The target is a DUF6265 domain-containing protein from Bacteroidota. The site lies mostly on its β-strands and partly on neighbouring loops, and mixes nonpolar side chains with charged and polar ones.

Target sequence: MKYIWIIFILIAGNSVSTYAQDTVKKGSFKDISFIEGNWKASMPEGRIIEAVWLAPAEDSMLGMMRMMNGKKTDLYEILAYELTEKGLVSLVKHFKPGLLGQEEINNPNQYLFVEAGKNYAIFQNISGDLRILYEKRSMGKFAIARGNQENGKWIFKDLFVFNKE

Starting nanobody (VHH): QVQLQESGGGLVQAGGSLRLSCAASGSTSSILTMGWYRQAPGKEREFVAGILGEFFTGYADSVKGRFTISRDNDTVYLQMNSLKPEDTAVYYCAADKYDDWGDLSKDAYWGQGTQVTVSS

Structure prediction before any mutation:
Amino acid sequence: MKYIWIIFILIAGNSVSTYAQDTVKKGSFKDISFIEGNWKASMPEGRIIEAVWLAPAEDSMLGMMRMMNGKKTDLYEILAYELTEKGLVSLVKHFKPGLLGQEEINNPNQYLFVEAGKNYAIFQNISGDLRILYEKRSMGKFAIARGNQENGKWIFKDLFVFNKE
Amino acid sequence: QVQLQESGGGLVQAGGSLRLSCAASGSTSSILTMGWYRQAPGKEREFVAGILGEFFTGYADSVKGRFTISRDNDTVYLQMNSLKPEDTAVYYCAADKYDDWGDLSKDAYWGQGTQVTVSS
């Protein structure tokens, strides 16, 4: 059941208490440090996602995924996380085999940092209707989940659940 | 822009099968996710099946084991077997630029729909 793992995160309170001149939380690589390493997600019917996130450099963090059905590659993803004047951003591009890019050449999918806690970080797309949750589940396990608003609440559903290699 | 065109709907007896198709045209290189939604009279539109890339699929519980989604580049298919009267609805094709298993962004593209009617 794809939707059994609905995680409700009620994190509106911090944003409403900001001072008049504070508009954006910045974020840092420490907020996502738990994703560093080599990871594998096993999905039904022999589907596999292999992923790696390198340790951050001064101003960027890099990750990638290879999505497979058995031995056959379906998609590659390249993920970059960059410190900007507006805070931490997540940038994603997708490629078919042959590195055939899906997004327009200069227009990656972009997500801005929203907030983080001890075991999670949340990013939001530019349009504001979609969130991405990175959540540490246990030692050697984390998830990436997509959030949509339902009745004024963010409802998150797992996209990928990774186990450390 | 992306345009989506559904086909393959129609009238079928309970227990029968139909195969829906949806072809995307226009600026299709950015399409990551395609899927099928349905709306019965007087009900909200609901997710049926979705596919990320060509192999990563998800299904609503009500159709698991009976429906199969598949994709070949910019064309998505829905094979519907063991149809029930409660499967009667307008079926909509959708496409999105984000990774997903059944939810769509507000930037998603939608087809005009194709009627599926299952008689008892």
């Amino acid at each position: 059941m794809k939707y059994i793992w609905i995680i409700f995160i009620l994190i509106a309170g911090n944003s409403v208490s900001t001072y008049a001149q504070d508009t954006v939380k910045k974020g840092s690589f420490k907020d996502i440090s738990f994703i560093e390493g080599n990871w594998k997600a096993s999905m039904p019917e022999g589907r596999i996602i292999e992923a790696v996130w390198l340790a951050p450099a001064e101003d960027s963090m890099l990750g990638m995924m290879r999505m497979m059905n058995g031995k056959k590659t379906d998609l590659y993803e390249i993920l970059a996380y960059e410190l900007t004047e507006k805070g931490l951003v997540s940038l994603v591009k997708h490629f078919k085999p042959g590195l055939l890019g899906q997004e327009e050449i200069n227009n990656p999918n972009q997500y801005l940092f929203v907030e983080a806690g001890k075991n999670y970080a949340i990013f939001q797309n530019i349009s504001g209707d979609l969130r991405i949750l990175y959540e540490k589940r246990s030692m050697g396990k984390f998830a990436i989940a997509r959030g949509n608003q339902e009745n004024g609440k963010w409802i998150f559903k797992d996209l990928f659940v990774f186990n450390k290699e | 822009q992306v345009q989506l065109q559904e086909s393959g709907g129609g009238l079928v007896q309970a227990g029968g099968s139909l195969r829906l198709s949806c072809a995307a045209s226009g600026s299709t290189s950015s399409i990551l996710t395609m899927g099928w939604y349905r709306q019965a009279p007087g009900k909200e539109r609901e997710f049926v099946a979705g596919i990320l890339g060509e192999f990563f699929t998800g299904y609503a519980d009500s159709v698991k084991g009976r429906f199969t989604i598949s994709r070949d580049n910019d064309t998505v298919y829905l094979q519907m077997n063991s149809l029930k009267p409660e499967d009667t609805a307008v079926y909509y094709c959708a496409a999105d630029k984000y990774d997903d298993w059944g939810d769509l962004s507000k930037d998603a593209y939608w087809g005009q729909g194709t009627q599926v009617t299952v008689s008892s």

All structures and outcomes here were computed from predicted complexes and their interfaces, not measured. Residues are numbered sequentially along each chain, without an antibody scheme, and every mutation is in the binder. The best design at any point is called the incumbent.

## Step 1: G58D and K106H

G58D in CDR2 and K106H in CDR3 gave a poorer predicted binder than the starting design, which remained the incumbent. Gly58 had no consistent partner, whereas Lys106 lay against target Ser127 and Asp129 and hydrogen-bonded with both. The variant could not be placed reliably on the target. A shorter, mostly neutral histidine may suit that acidic neighbour less well, but Asp58 could also have been responsible.

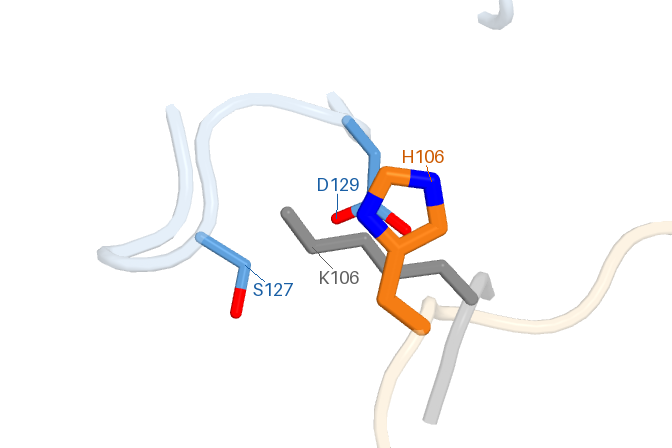
K106H beside target Ser127 and Asp129, with the old side chain in gray, the new one in orange and target residues in blue. The close-ups each come from a single predicted structure, whose polar contacts are dashed; the text goes by what most predictions agree on, which may be fewer bonds.

## Step 2: S29L, G58N and D99I

S29L, G58N and D99I together scored above the starting design and were carried forward. In CDR3, Asp99 had hydrogen-bonded to target His94 but sat near the like charge of Glu77. Ile99 kept the backbone hydrogen bond to target Arg146 and settled against Leu159 and Phe160. In CDR1, Leu29 traded serine's hydrogen bond to the target Gln102 backbone for contact with Glu104, while Asn58 found no regular partner. Replacing a repelled charge with nonpolar packing is a plausible explanation, though D99I was never tested alone.

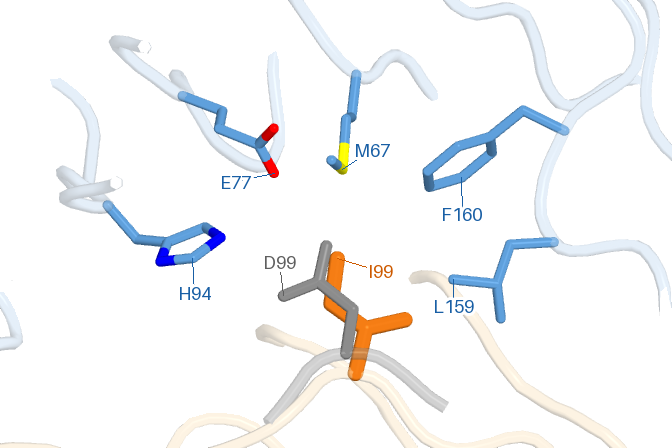
D99I among target Met67, Glu77, His94, Leu159 and Phe160.

## Step 3: S30G and G53N

S30G and G53N were predicted to stabilize the complex, and both were kept. Gly30 preserved the backbone-to-backbone hydrogen bond with target Gln102, which needs no side chain. In CDR2, Gly53 had only grazed target Asp74. Asn53 hydrogen-bonded with it through both backbone and side chain, and also rested against target Lys96. Nearby, binder Leu52 gained contact with target Met67, although CDR3 lost its hold on target Asn109. The new amide may have helped anchor CDR2 along the target strand.

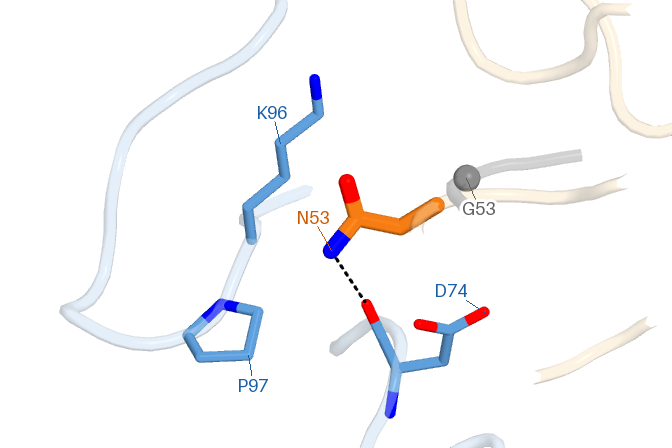
G53N with target Asp74, Lys96 and Pro97.

## Step 4: K97T and I99L

The CDR3 pair K97T and I99L scored far below the incumbent and was dropped. Lys97 had only brushed target Asn109, while Ile99 now contacted target Met67 and retained its backbone bond to Arg146. No dependable binding arrangement emerged for the variant. Leucine is about as hydrophobic as isoleucine but branches differently, so shape may matter here, unless Thr97 disturbed the loop.

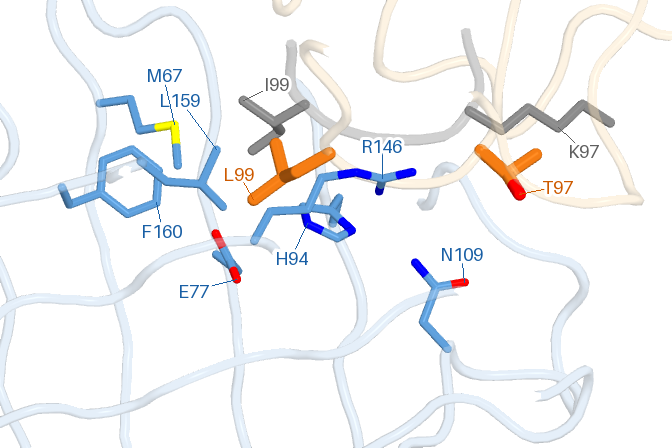
I99L and K97T with target residues including Met67, Asn109 and Arg146.

## Step 5: L32D and L104A

L32D and L104A were predicted to be highly damaging, and neither was retained. Leu32 in CDR1 had nestled against target His94 and Gln102, whereas Leu104 in CDR3 hardly reached target Arg146. The variant's position on the target was uncertain. Putting a carboxylate where leucine had packed probably carries a desolvation cost, although the alanine may have contributed.

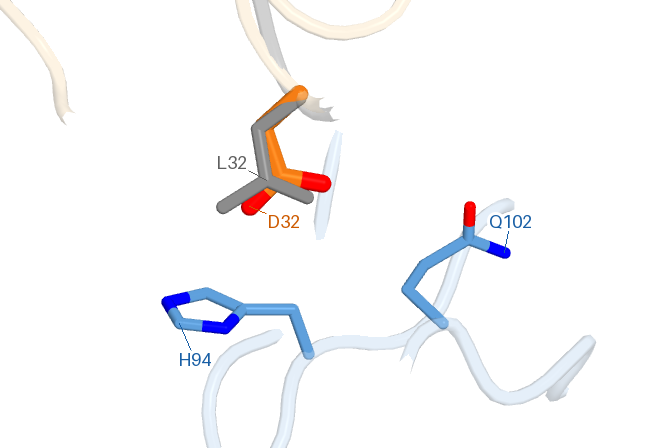
L32D near target His94 and Gln102, with the variant superimposed on the earlier design's pose.

## Step 6: L32N and I99M

Combining L32N with I99M produced a much poorer predicted binder, so the incumbent stood. These mutations replaced the side chains facing target His94 and Gln102 (binder Leu32) and target Met67 (binder Ile99), and the modelled complex was too uncertain to show new contacts. Asparagine is uncharged but polar, and methionine is nonpolar but flexible, so either could have loosened the fit.

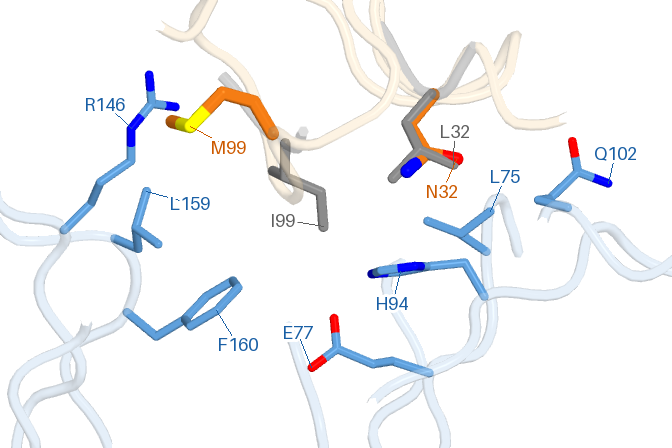
I99M and L32N overlaid on the earlier design's pose, with target residues including His94, Gln102 and Arg146.

## Step 7: L104F and S105T

L104F and S105T were predicted to be advantageous and joined the incumbent. Both original CDR3 residues had made only glancing contact with target Arg146. Thr105 now leaned against it, while Phe104 had no persistent partner in this model. Elsewhere, binder Asp100 gained a salt bridge to target Arg146, and binder Ile99 met target Leu75 and His94. The benefit may therefore have come partly from how the whole loop sat.

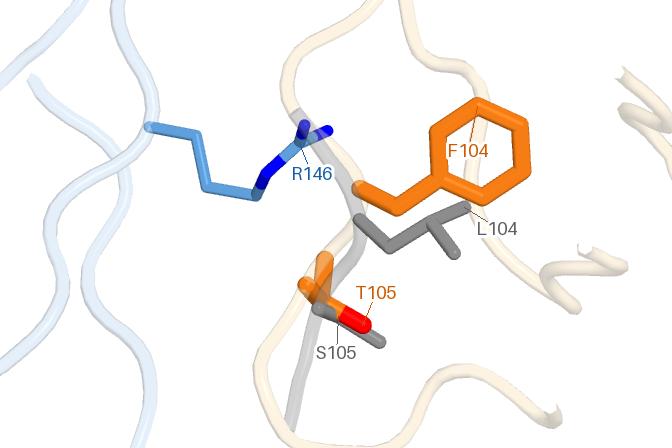
S105T and L104F beside target Arg146.

## Step 8: L29G and T105D

L29G with T105D gave a better predicted binder, which became the incumbent. Gly29 largely gave up leucine's contact with target Gln102 and Glu104, and Asp105 lost threonine's contact with target Arg146, so the local contacts do not explain the result. An indirect effect is possible: binder Asp96 formed a salt bridge with target Arg146, and binder Tyr98 engaged target Tyr111 and Asn125. Binder Ile99, however, lost target Leu75 and His94.

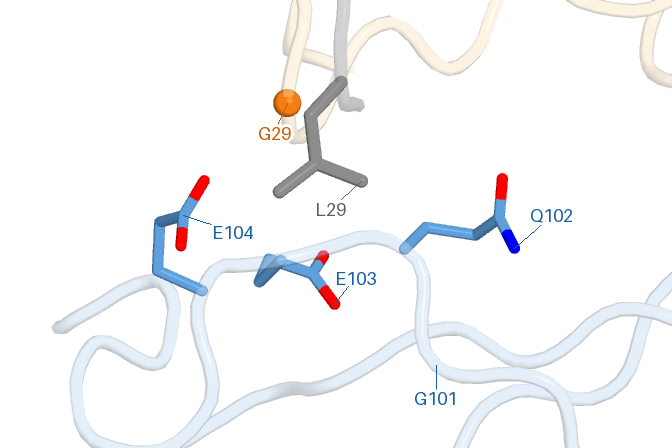
L29G beside target Gly101, Gln102, Glu103 and Glu104.

## Step 9: F56L and F104L

F56L and F104L were predicted to destabilize the complex greatly and were discarded. Phe56 in CDR2 had spanned target Arg47, Ile49, Met67, Met68 and Asp74. Leu56 picked up target Asn69 but lost Ile49, Met68 and the backbone bond to Asp74. Phe104, which in this incumbent lay against target Arg146 and Lys157, became a leucine that merely skimmed target Asn148. Broad aromatic rings probably cover these surfaces better, though the two losses cannot be separated.

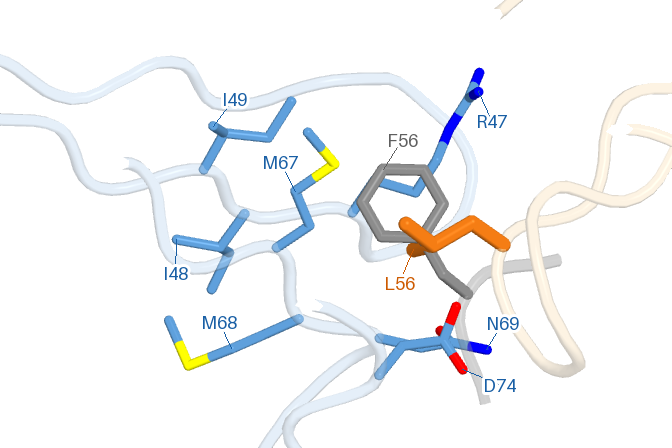
F56L with target residues including Arg47, Ile49, Met67, Met68 and Asp74.

## Step 10: G30K, Y59K and I99P

The triple mutant G30K, Y59K and I99P scored far below the incumbent and was set aside. All three original residues had used their backbones for hydrogen bonds: Gly30 to target Gln102, Tyr59 to target Glu45, and Ile99 to target Arg146. The variant had no trustworthy modelled position. Proline lacks an amide hydrogen and restricts the backbone, making it a reasonable suspect, but the lysines cannot be cleared.

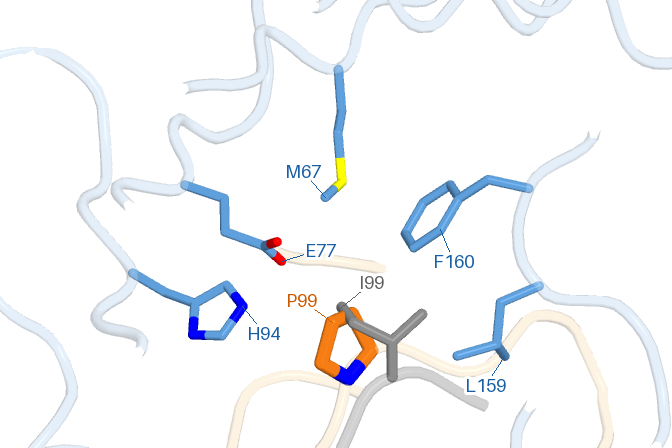
I99P laid onto the earlier design's pose, among target Met67, Glu77, His94, Leu159 and Phe160.

## Step 11: N53G and F104L

Two reversions, N53G and F104L, made a far poorer predicted binder and were not kept. Gly53 lost the hydrogen bonds to target Asp74 and the contact with Lys96, and binder Phe56 also lost its backbone bond to Asp74. Leu104 did not replace the ring's contacts with target Arg146 and Lys157. Both CDR2 and CDR3 thus appeared to lose support.

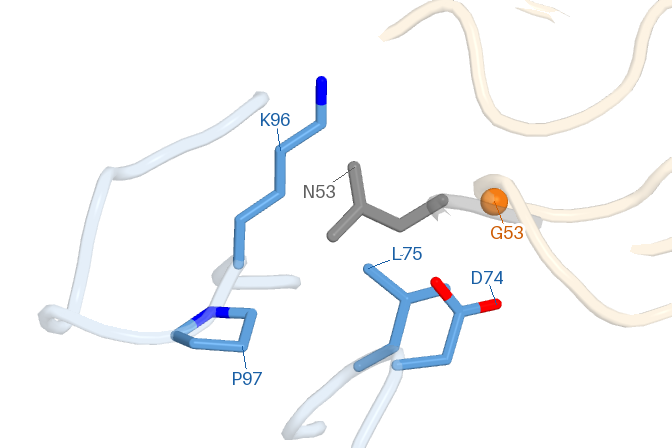
N53G with target Asp74, Leu75, Lys96 and Pro97.

## Step 12: N53S and D96Q

N53S and D96Q were predicted to be severely damaging, leaving the incumbent unchanged. Asn53 had bonded to target Asp74, and Asp96 in CDR3 had paired with target Arg146. The new contacts could not be read with confidence. Serine may be too short to stand in for asparagine, and neutral glutamine cannot form a salt bridge.

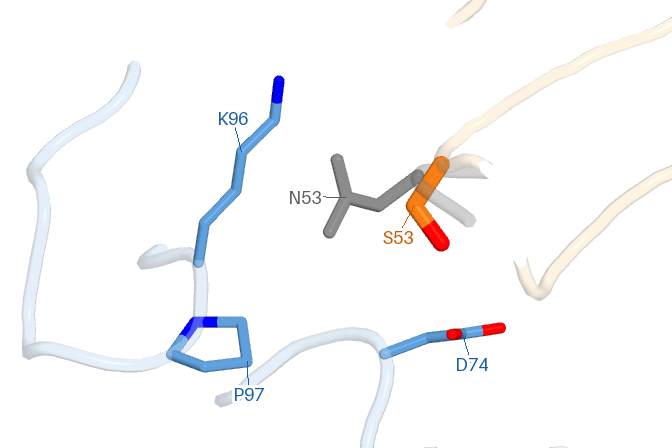
N53S near target Asp74, Lys96 and Pro97.

## Step 13: D96S and I99M

With D96S and I99M, the design scored far below the incumbent and was rejected. It lacked both the carboxylate that had faced target Arg146 and the branched side chain against target Met67, and no reliable complex was predicted. This echoed steps 6 and 12, but neither position was ever changed alone.

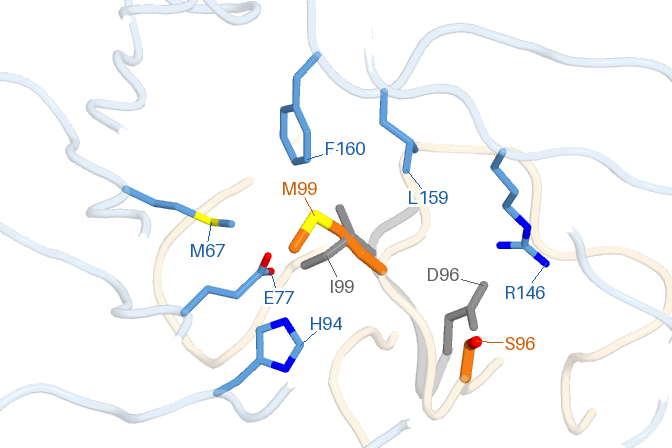
I99M and D96S with target residues including Met67, Arg146 and Phe160.

## Step 14: T57R, F104Y and D107Q

T57R, F104Y and D107Q were predicted to destabilize the complex strongly, and the incumbent stayed. Arg57 made a backbone hydrogen bond to target Arg47, which threonine had scarcely contacted. Tyr104 kept the ring's packing and added hydrogen bonds to the backbones of target Arg146 and Lys157. Gln107 escaped the like charge of target Asp129 but lost aspartate's salt bridge to Arg146 and hydrogen bond to Asn148. Those losses, or lost packing by binder Leu32 and Leu52, may have outweighed the new bonds.

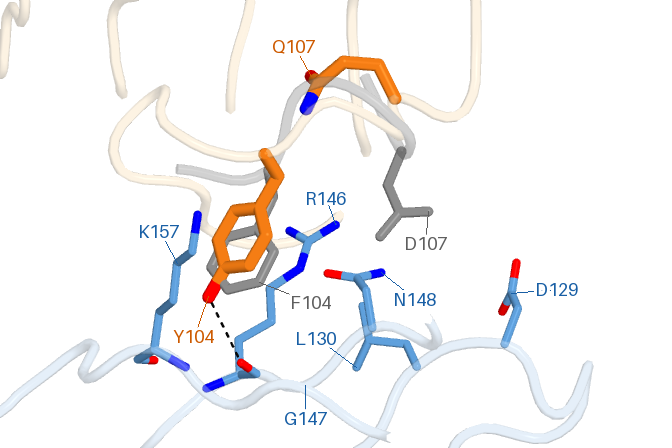
F104Y and D107Q with target residues including Asp129, Arg146, Asn148 and Lys157.

## Step 15: G29F and N53G

G29F plus N53G yielded a much poorer predicted binder and was not carried forward. Phe29 spread over the target loop from Gly101 to Glu104, where glycine had made little contact. Gly53 again gave up the bonds to target Asp74, and binder Phe55 and Phe56 lost backbone bonds to target Asn69 and Asp74, respectively. Extra CDR1 contact apparently could not compensate for a loosened CDR2.

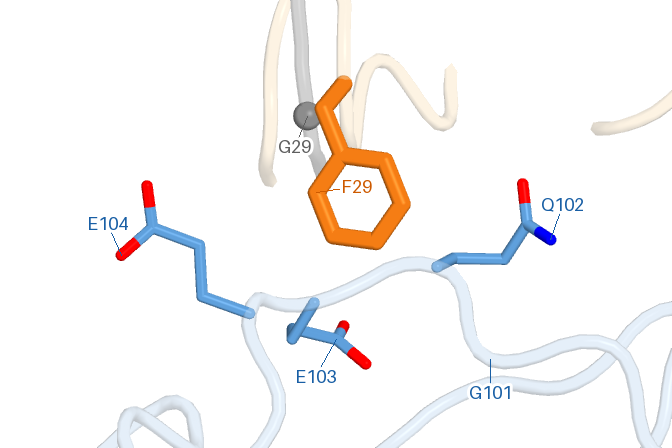
G29F beside target Gly101, Gln102, Glu103 and Glu104.

## The final design and what the target wants

The best design was the one from step 8, a far better predicted binder than the start, with a confidently modelled interface. Its net mutations were S29G, S30G, G53N, G58N, D99I, L104F and S105D.

Final sequence: QVQLQESGGGLVQAGGSLRLSCAASGSTGGILTMGWYRQAPGKEREFVAGILNEFFTNYADSVKGRFTISRDNDTVYLQMNSLKPEDTAVYYCAADKYIDWGDFDKDAYWGQGTQVTVSS

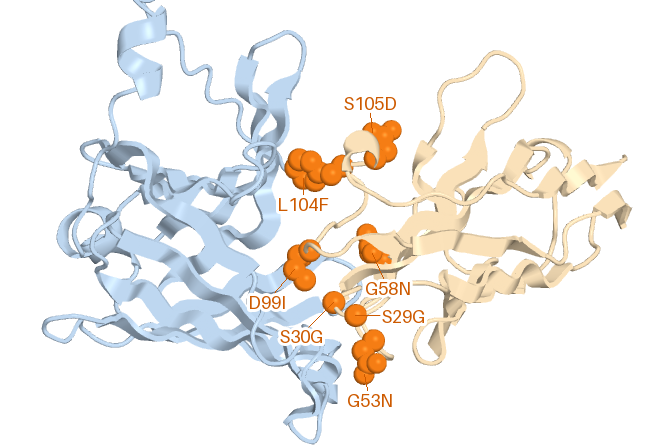
The final complex, with the target in pale blue, the binder in pale orange and side chains that differ from the start as orange spheres.

Because mutations always came in groups, preferences at single positions are inferences. In CDR2, the predictions favored Asn53 bonded to target Asp74, with aromatic Phe56 covering target Ile49 and Met67. In CDR1, they favored nonpolar Leu32 against target His94 and Gln102, with glycine sufficient at positions 29 and 30.

In CDR3, they favored a nonpolar, β-branched Ile99, acidic Asp96 and Asp107 around target Arg146, and Phe104 against target Arg146 and Lys157. Binder Tyr98 and Trp101, never mutated, supplied further aromatic packing.

The predictions argued against polar residues at binder position 32, smaller side chains at 53, 56 or 104, neutralizing 96 or 107, and replacing Ile99 even with similar hydrophobics. Added contacts did not rescue designs that gave up the hydrogen bonds to target Asp74 or a salt bridge to target Arg146.